The target was elongation factor 1-beta from a Thermoplasmatota archaeon, a nucleotide exchange factor in protein synthesis. The site comprised several strands and their adjoining loops, and the binder was an antibody Fv.

Target sequence: MSEVMMVYKVMPDGTESDLDHIKREIKKTVEKHGTFKGSSEEKVAFGLKAIVAKLVVPDEGGIVDKIEEELKGIEEVQSVSAEDVTLID

Starting Fv: VH: QVQLVQSGAEVKKPGSSVKVSCKASGGTSGINIISWVRQAPGQGLEWMGGIDVKSGTANYAQKFQGRVTITADESTSTAYMELSSLRSEDTAVYYCARITLMEEIVPGASGLHMYIWGQGTTVTVSS VL: QSALTQPASVSASPGQSITISCTGTSSDIGRYDFVSWYQQHPGKAPKLLIFDVSKRLSGVSHRFSGSKSGNTASLTISGLQAEDEADYYCSSETDDNVEVFGTGTKVTVL

A model of the two together, with the target as the first chain:
């Protein structure tokens, strides 16, 4: 069974958003589909920080979009984008 | 689509204060950060400061620290920039700009930049 | 906080290529990929062209490209056209969450 390594960039909706809460919700969401590999904060412009999350999931059709939509549903999340999607044999 | 409408031109005396408004029209859900940038005649762009309208948290360029106050009223989607102790060198066009998430403009894009600008407010300081 | 350094002016004939430099420090351009480029025609607000160093906004001509190396970002305009005559500004963010503009470059099409 093939697996996909994914890196998502998660943007909060403000400079004072609760990043620790968002990280916990990301982990919960990812763990419904596969393995959470970790998250970190990355500075972006204008006083905002993004969360970069790494995960490995089974390579199933639509999985990237499904996880993206679930992550977008987290409170205080403005946007989610996949930065890397790599097939792992 | 979001538009930014600024208050009208002002003529001020040295030593006075000016308060410029910047009202967003259209949707403003999500990230709502307003930056203030000025441009003296024949000169370049100069960032003054910005504010997260949702939280009210502002930050300022060091040059303007102590003379500029940036505030916002989330209920009216309006940001304000007040510059005190005006001098002739404060004569400039004052712009507001809304920070825009590029994903909203280009699908699949990321990043935050000053995409939406107000029309500018001319402030003239003369003795 | 110091403005990012740009040449005051650059000129070339139609169809030629020009490159505008934007030099900062290891605390802004050298650390982060937050470089933007703006075009400003007389009497108008600035218009965003390039963001995140090299990403072109949709609707901006492919003649505009951005790059950086070390503490210097560059905007290249290929196939120079009359409407490209304008002022160009770079911007970046510092460690202190302060936005910094470049000094500006007047591009003249000969």
């Amino acid at each position: 069974m093939s697996e996909v390594m994914m890196v998502y960039k998660v943007m909060p909706d403000g400079t004072e958003s609760d990043l620790d809460h968002i990280k916990r919700e990301i982990k919960k969401t990812v763990e419904k589909h596969g393995t959470f590999k970790g998250s970190s904060e990355e500075k972006v412009a204008f006083g905002l920080k993004a969360i970069v999350a790494k995960l490995v999931v089974p390579d199933e059709g639509g999985i990237v979009d499904k996880i993206e939509e679930e992550l977008k549903g987290i409170e205080e999340v403005q946007s989610v984008s996949a930065e890397d999607v790599t097939l792992i044999d | 689509q979001v538009q930014l409408v600024q208050s009208g031109a002002e003529v001020k005396k040295p030593g006075s204060s000016v308060k410029v408004s910047c009202k967003a029209s259209g949707g403003t859900s999500g990230i709502n950060i307003i930056s203030w940038v000025r441009q003296a005649p024949g000169q370049g762009l100069e960032w003054m400061g910005g504010i997260d309208v949702k939280s009210g948290t502002a930050n300022y360029a060091q040059k303007f620290q102590g003379r500029v106050t940036i505030t916002a009223d989330e209920s009216t989607s309006t940001a304000y920039m007040e510059l005190s102790s005006l001098r002739s060198e404060d004569t400039a066009v004052y712009y507001c700009a809304r920070i825009t998430l590029m994903e909203e403009i280009v699908p699949g894009a990321s990043g935050l930049h000053m995409y939406i600008w107000g029309q500018g407010t001319t402030v003239t300081v003369s003795s | 906080q110091s403005a990012l350094t740009q040449p005051a002016s650059v000129s070339a004939s139609p169809g030629q290529s020009i490159t505008i430099s934007c030099t900062g420090t290891s605390s802004d351009i050298g650390r982060y990929d937050f470089v933007s480029w703006y075009q400003q025609h007389p009497g108008k607000a600035p218009k965003l062209l390039i963001f995140d160093v090299s990403k072109r906004l949709s609707g901006v001509s492919h003649r505009f490209s951005g790059s950086k190396s070390g503490n210097t970002a560059s905007l290249t305009i290929s196939g120079l056209q009359a409407e490209d005559e304008a002022d160009y500004y770079c911007s970046s963010e510092t460690d202190d969450n302060v936005e910094v503009f470049g000094t500006g470059t007047k591009v003249t099409v000969l």

Numbering is sequential along each chain. All structures and binding outcomes here were predicted by computation, and none came from an assay.

The site had a hydrophobic patch of target M11, V44, A45, F46 and L48, with polar and charged residues including K9, D13, T15, E16, K43 and Q78. Initially, heavy-chain loops reached the patch, target Q78 and the acidic D13–E16 loop, while light-chain loops covered target K43 through G47. Each mutant was built on and compared with the baseline, the best design up to that point.

## Mutant 1

Heavy-chain G30N and E103D with light-chain F34L left predicted affinity about as it was and were not kept. Heavy-chain N30 gained a backbone hydrogen bond to target Q78, while the shorter heavy-chain D103 still touched target S79 but lost the hydrogen bond. Light-chain L34 retained target K43 and V44 but not A45. These gains and losses may have cancelled.

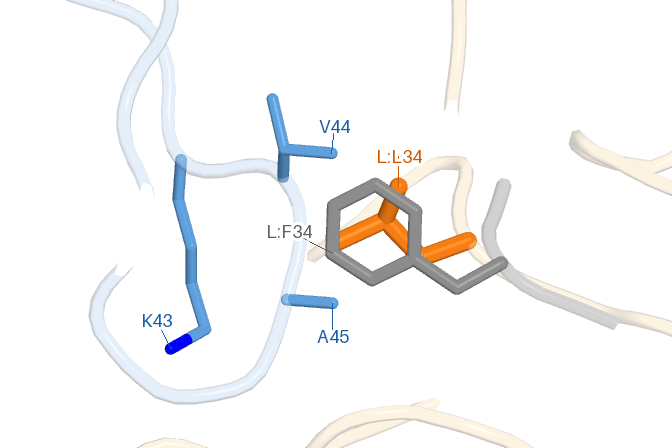
Light-chain F34L beside target K43, V44 and A45, with the old side chain gray, the new one orange and target residues blue. The close-ups each come from a single predicted structure, whose polar contacts are dashed; some don't hold up in repeat predictions, and the text doesn't count them.

## Mutant 2

What heavy-chain H113Y did to predicted binding was improve it, making this the baseline. Both histidine and tyrosine at this CDR-H3 position only grazed target F46. Elsewhere, heavy-chain K54 gained a hydrogen bond to the target D13 backbone, and light-chain F34 lost target A45. The tyrosine's own contacts did not explain the gain.

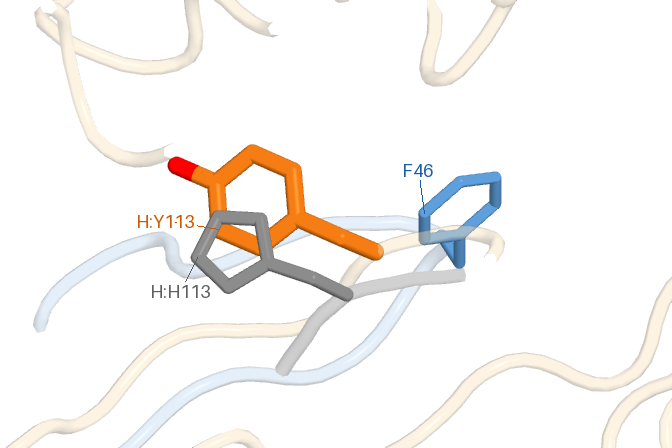
Heavy-chain H113Y beside target F46.

## Mutant 3

When heavy-chain I99N and light-chain E93D and E99R were introduced, modelled binding weakened, so the baseline stood. Polar heavy-chain N99 lost contact with target F46, as did light-chain R99. Light-chain D93 stayed against target A45 but lost the salt bridge to K43 and the hydrogen bond to the F46 backbone. Poorer enclosure of that aromatic ring was a plausible cause, though no mutation was isolated.

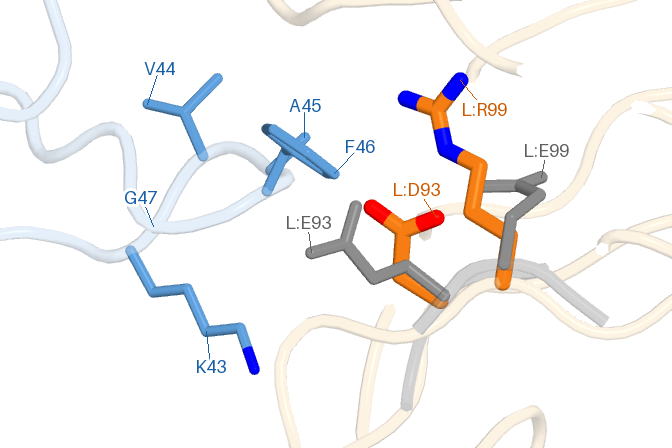
Light-chain E93D and E99R with target K43 through G47.

## Mutant 4

In silico, heavy-chain K54T, I99F and Y113L lowered affinity and were dropped. Heavy-chain T54, short and neutral, lost the salt bridge and backbone hydrogen bond to target D13, and heavy-chain L113 made no lasting contact. The larger heavy-chain F99 reached target A45 as well as F46, but light-chain E99 lost F46. The added aromatic contact apparently could not offset the losses.

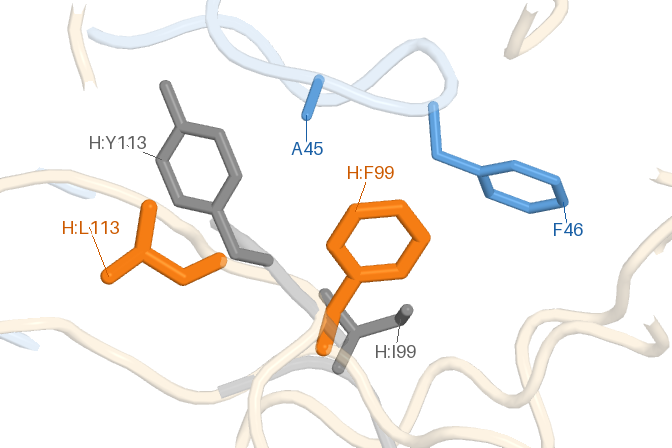
Heavy-chain I99F and Y113L with target A45 and F46.

## Mutant 5

Computed against the baseline, light-chain E99Q was flat for binding and was not adopted. Glutamine rested against target F46 as glutamate had, suggesting that this CDR-L3 contact did not need a negative charge.

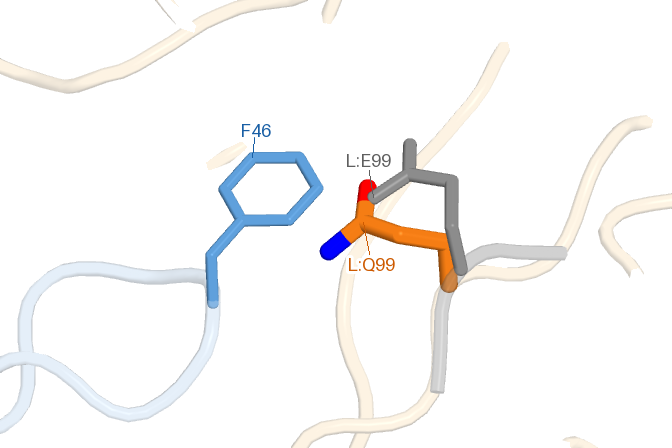
Light-chain E99Q beside target F46.

## Mutant 6

With heavy-chain T57R and I99V and light-chain E93D, predicted binding moved upward, and all three entered the baseline. In CDR-H2, heavy-chain R57 lay against target E16, which threonine had only brushed, bringing positive charge to the acidic loop. Heavy-chain V99 preserved hydrophobic contact with target F46. Light-chain D93 kept the target K43 salt bridge and F46 backbone hydrogen bond, so their loss in mutant 3 probably depended on the accompanying mutations.

Heavy-chain I33 lost target L48, and heavy-chain K54 lost its bond to the target D13 backbone. The arginine offered a plausible explanation for the gain but was never tested alone.

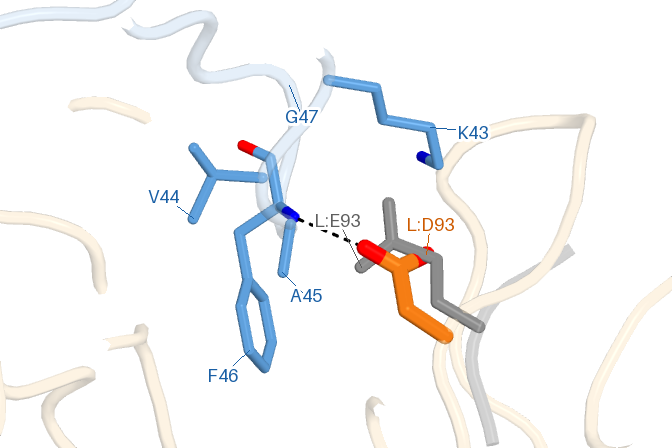
Light-chain E93D with target K43 through G47.

## Mutant 7

Light-chain E99Q, made on the new baseline, left predicted affinity essentially unchanged and was not kept. Acid and amide again both contacted target F46.

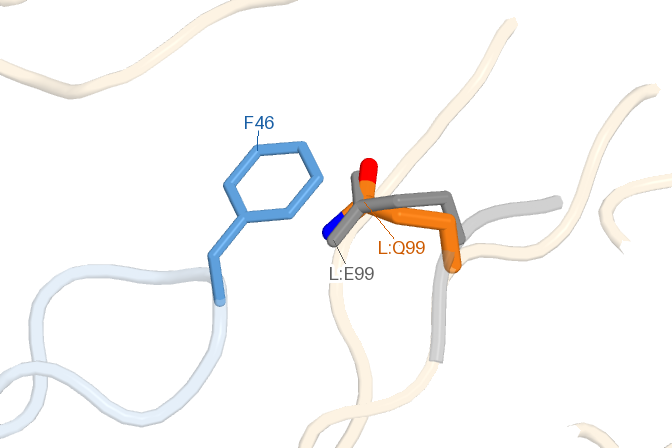
Light-chain E99Q with target F46.

## Mutant 8

Heavy-chain V99L did essentially nothing to modelled binding, so valine stayed. Leucine only skimmed target A45 and F46, and heavy-chain L112 and M114 and light-chain E99 lost their F46 contacts. Heavy-chain N59 and light-chain N97 met that residue instead, perhaps compensating.

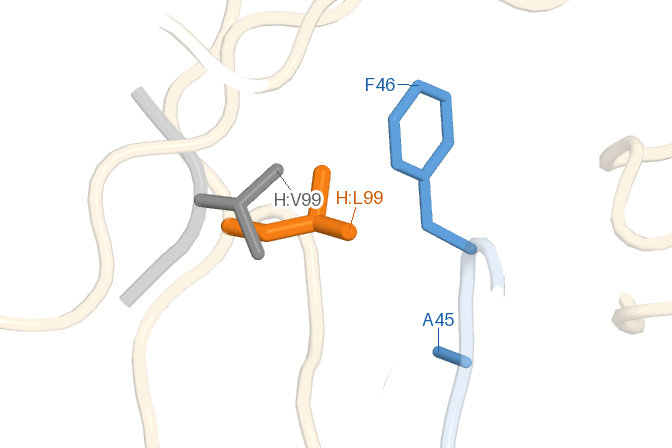
Heavy-chain V99L beside target A45 and F46.

## Mutant 9

Introducing heavy-chain I33L and S35Y with light-chain F34R weakened predicted binding, and none was retained. Heavy-chain L33, Y35 and N59 contacted target F46, while heavy-chain V99, L112 and M114 lost it, suggesting that the bulky tyrosine displaced CDR-H3 packing. Light-chain R34 exchanged contact with target K43 and V44 for a salt bridge to E42, but approached the like charge of target K9. Either disturbance could have contributed.

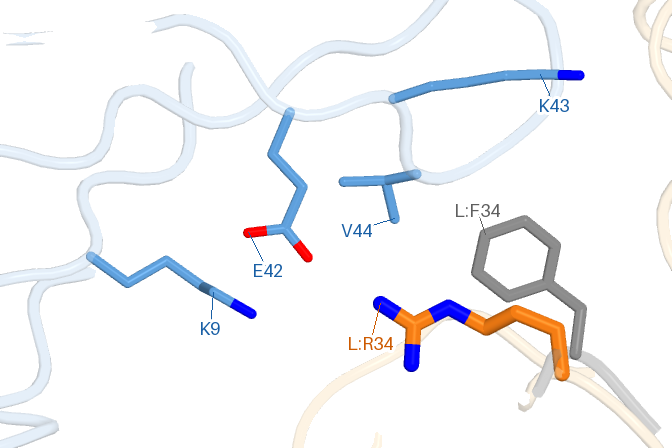
Light-chain F34R with target K9, E42, K43 and V44.

## Mutant 10

Heavy-chain A109G and S110N with light-chain F34I raised affinity in silico and were carried forward. In CDR-H3, heavy-chain N110 hydrogen-bonded to target K9, where serine had made no stable contact. A neutral amide can accept a bond from lysine without charge repulsion. Heavy-chain position 109 stayed out of contact, and light-chain I34 kept target K43 but lost V44. The new bond may have driven the gain, although the mutations were not separated.

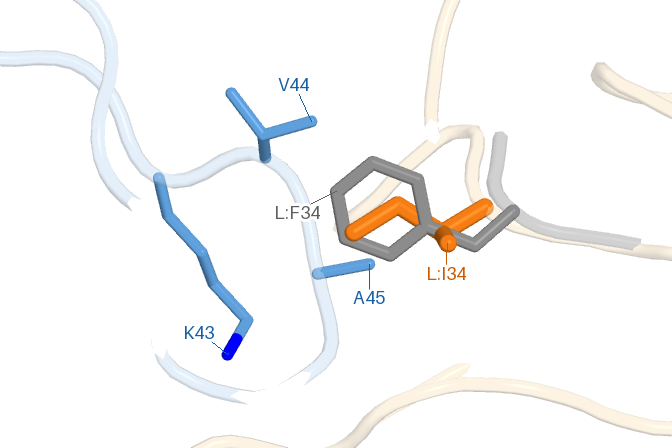
Light-chain F34I beside target K43, V44 and A45.

## Mutant 11

For heavy-chain D52S and K54R with light-chain Y32R, the computed outcome was strongly negative for binding, and the baseline held. Heavy-chain S52 still hydrogen-bonded to target T15 but no longer to its backbone. Heavy-chain R54 formed salt bridges with target E16 as well as D13, while heavy-chain R57 lost its own bridge to E16.

Light-chain R32 traded tyrosine's contact with target K43 for a hydrogen bond to the V44 backbone. Target K43 also lost its salt bridge with light-chain D93 and backbone hydrogen bond with light-chain T94. Added positive charge near this lysine may have unsettled the network, compounding the loss at target T15.

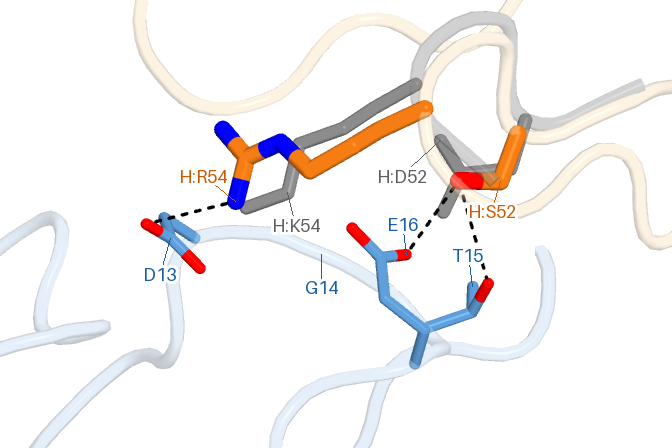
Heavy-chain D52S and K54R with target D13, G14, T15 and E16.

## Mutant 12

Heavy-chain V106N moved predicted binding in neither direction and was set aside. Neither side chain at this CDR-H3 position engaged the target consistently.

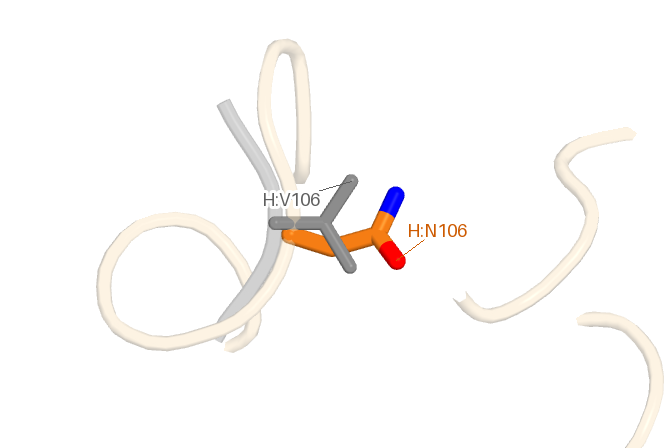
Heavy-chain V106N, with no target residue near enough to draw.

## Mutant 13

Heavy-chain I34V and T100V with light-chain E99Q left expected affinity much the same, so the baseline remained. Neither heavy-chain position had a lasting target contact before or after, and light-chain Q99 preserved contact with target F46.

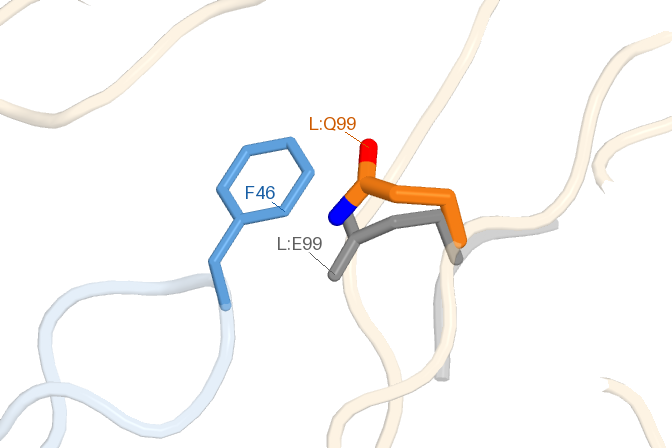
Light-chain E99Q next to target F46.

## Mutant 14

The effect of heavy-chain D52S, L101V and L112T was a large reduction in modelled binding, and they were discarded. Heavy-chain L112 had spanned target V44, A45, F46 and L48, whereas the smaller, polar threonine merely brushed M11. Heavy-chain S52 lost the hydrogen bonds to target T15, while heavy-chain position 101 remained marginal. Hydrogen bonds from heavy-chain I31 to target Q78 and heavy-chain N110 to target K9 also disappeared. Lost hydrophobic coverage and loop anchoring were both likely contributors.

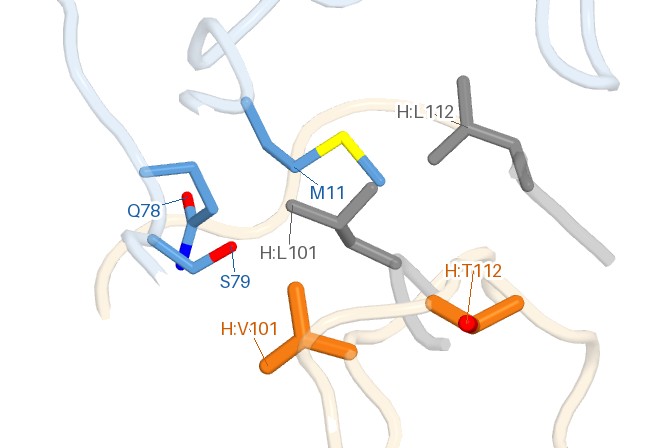
Heavy-chain L112T and L101V with target M11, Q78 and S79, the old binder overlaid on the new pose.

## Mutant 15

When heavy-chain I34V was introduced alone, predicted binding was essentially unchanged, and the mutation was not kept. This CDR-H1 position made no persistent target contact with either side chain.

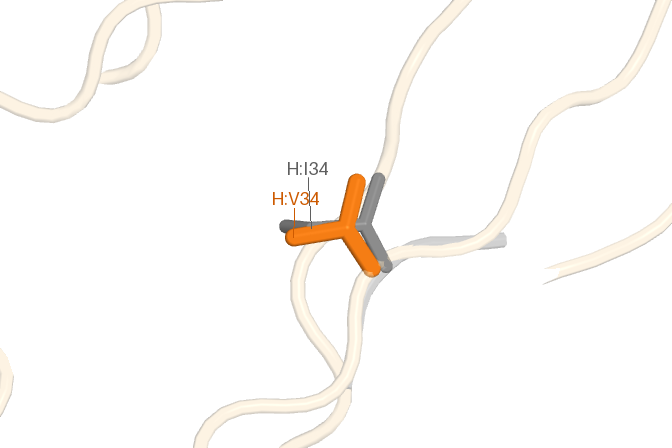
Heavy-chain I34V, with no target residue close enough to show.

## The best design and what the target favored

Mutant 10 was the best overall, carrying heavy-chain T57R, I99V, A109G, S110N and H113Y and light-chain F34I and E93D. Its predicted binding was far better than that of the starting Fv, with moderate confidence in the modelled interface.

Final Fv: VH: QVQLVQSGAEVKKPGSSVKVSCKASGGTSGINIISWVRQAPGQGLEWMGGIDVKSGRANYAQKFQGRVTITADESTSTAYMELSSLRSEDTAVYYCARVTLMEEIVPGGNGLYMYIWGQGTTVTVSS VL: QSALTQPASVSASPGQSITISCTGTSSDIGRYDIVSWYQQHPGKAPKLLIFDVSKRLSGVSHRFSGSKSGNTASLTISGLQAEDEADYYCSSDTDDNVEVFGTGTKVTVL

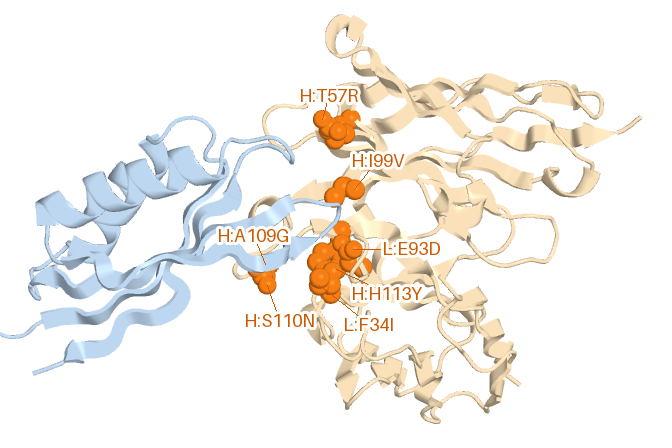
The final complex, with the target pale blue, the binder pale orange and side chains that differ from the start as orange spheres.

The predictions favored hydrophobic side chains around target F46, supplied by heavy-chain I33, V99, L112 and M114. Heavy-chain position 99 tolerated leucine, and light-chain position 99 accepted glutamate or glutamine. Tyrosine was preferred to histidine at heavy-chain 113, the only gain traced to a single mutation.

Around that core, they favored complementary polar partners. Heavy-chain K54 and R57 paired with target D13 and E16, heavy-chain D52 bonded to target T15, and heavy-chain N110 to target K9. Heavy-chain I31 and E104 held target Q78. Target K43 met acidic light-chain D93, with packing from light-chain Y32 and I34 and hydrogen bonds from light-chain T94 and N97.

The predictions disfavored combinations that put polar residues at heavy-chain 99 or 112, added aromatic bulk at heavy-chain 35 or 99, or placed arginine at light-chain 32, 34 or 99. Both of the largest losses also included heavy-chain D52S. These cautions all came from grouped mutations, but together they favored preserving the packing around target F46 and the bonds to target T15 and K43.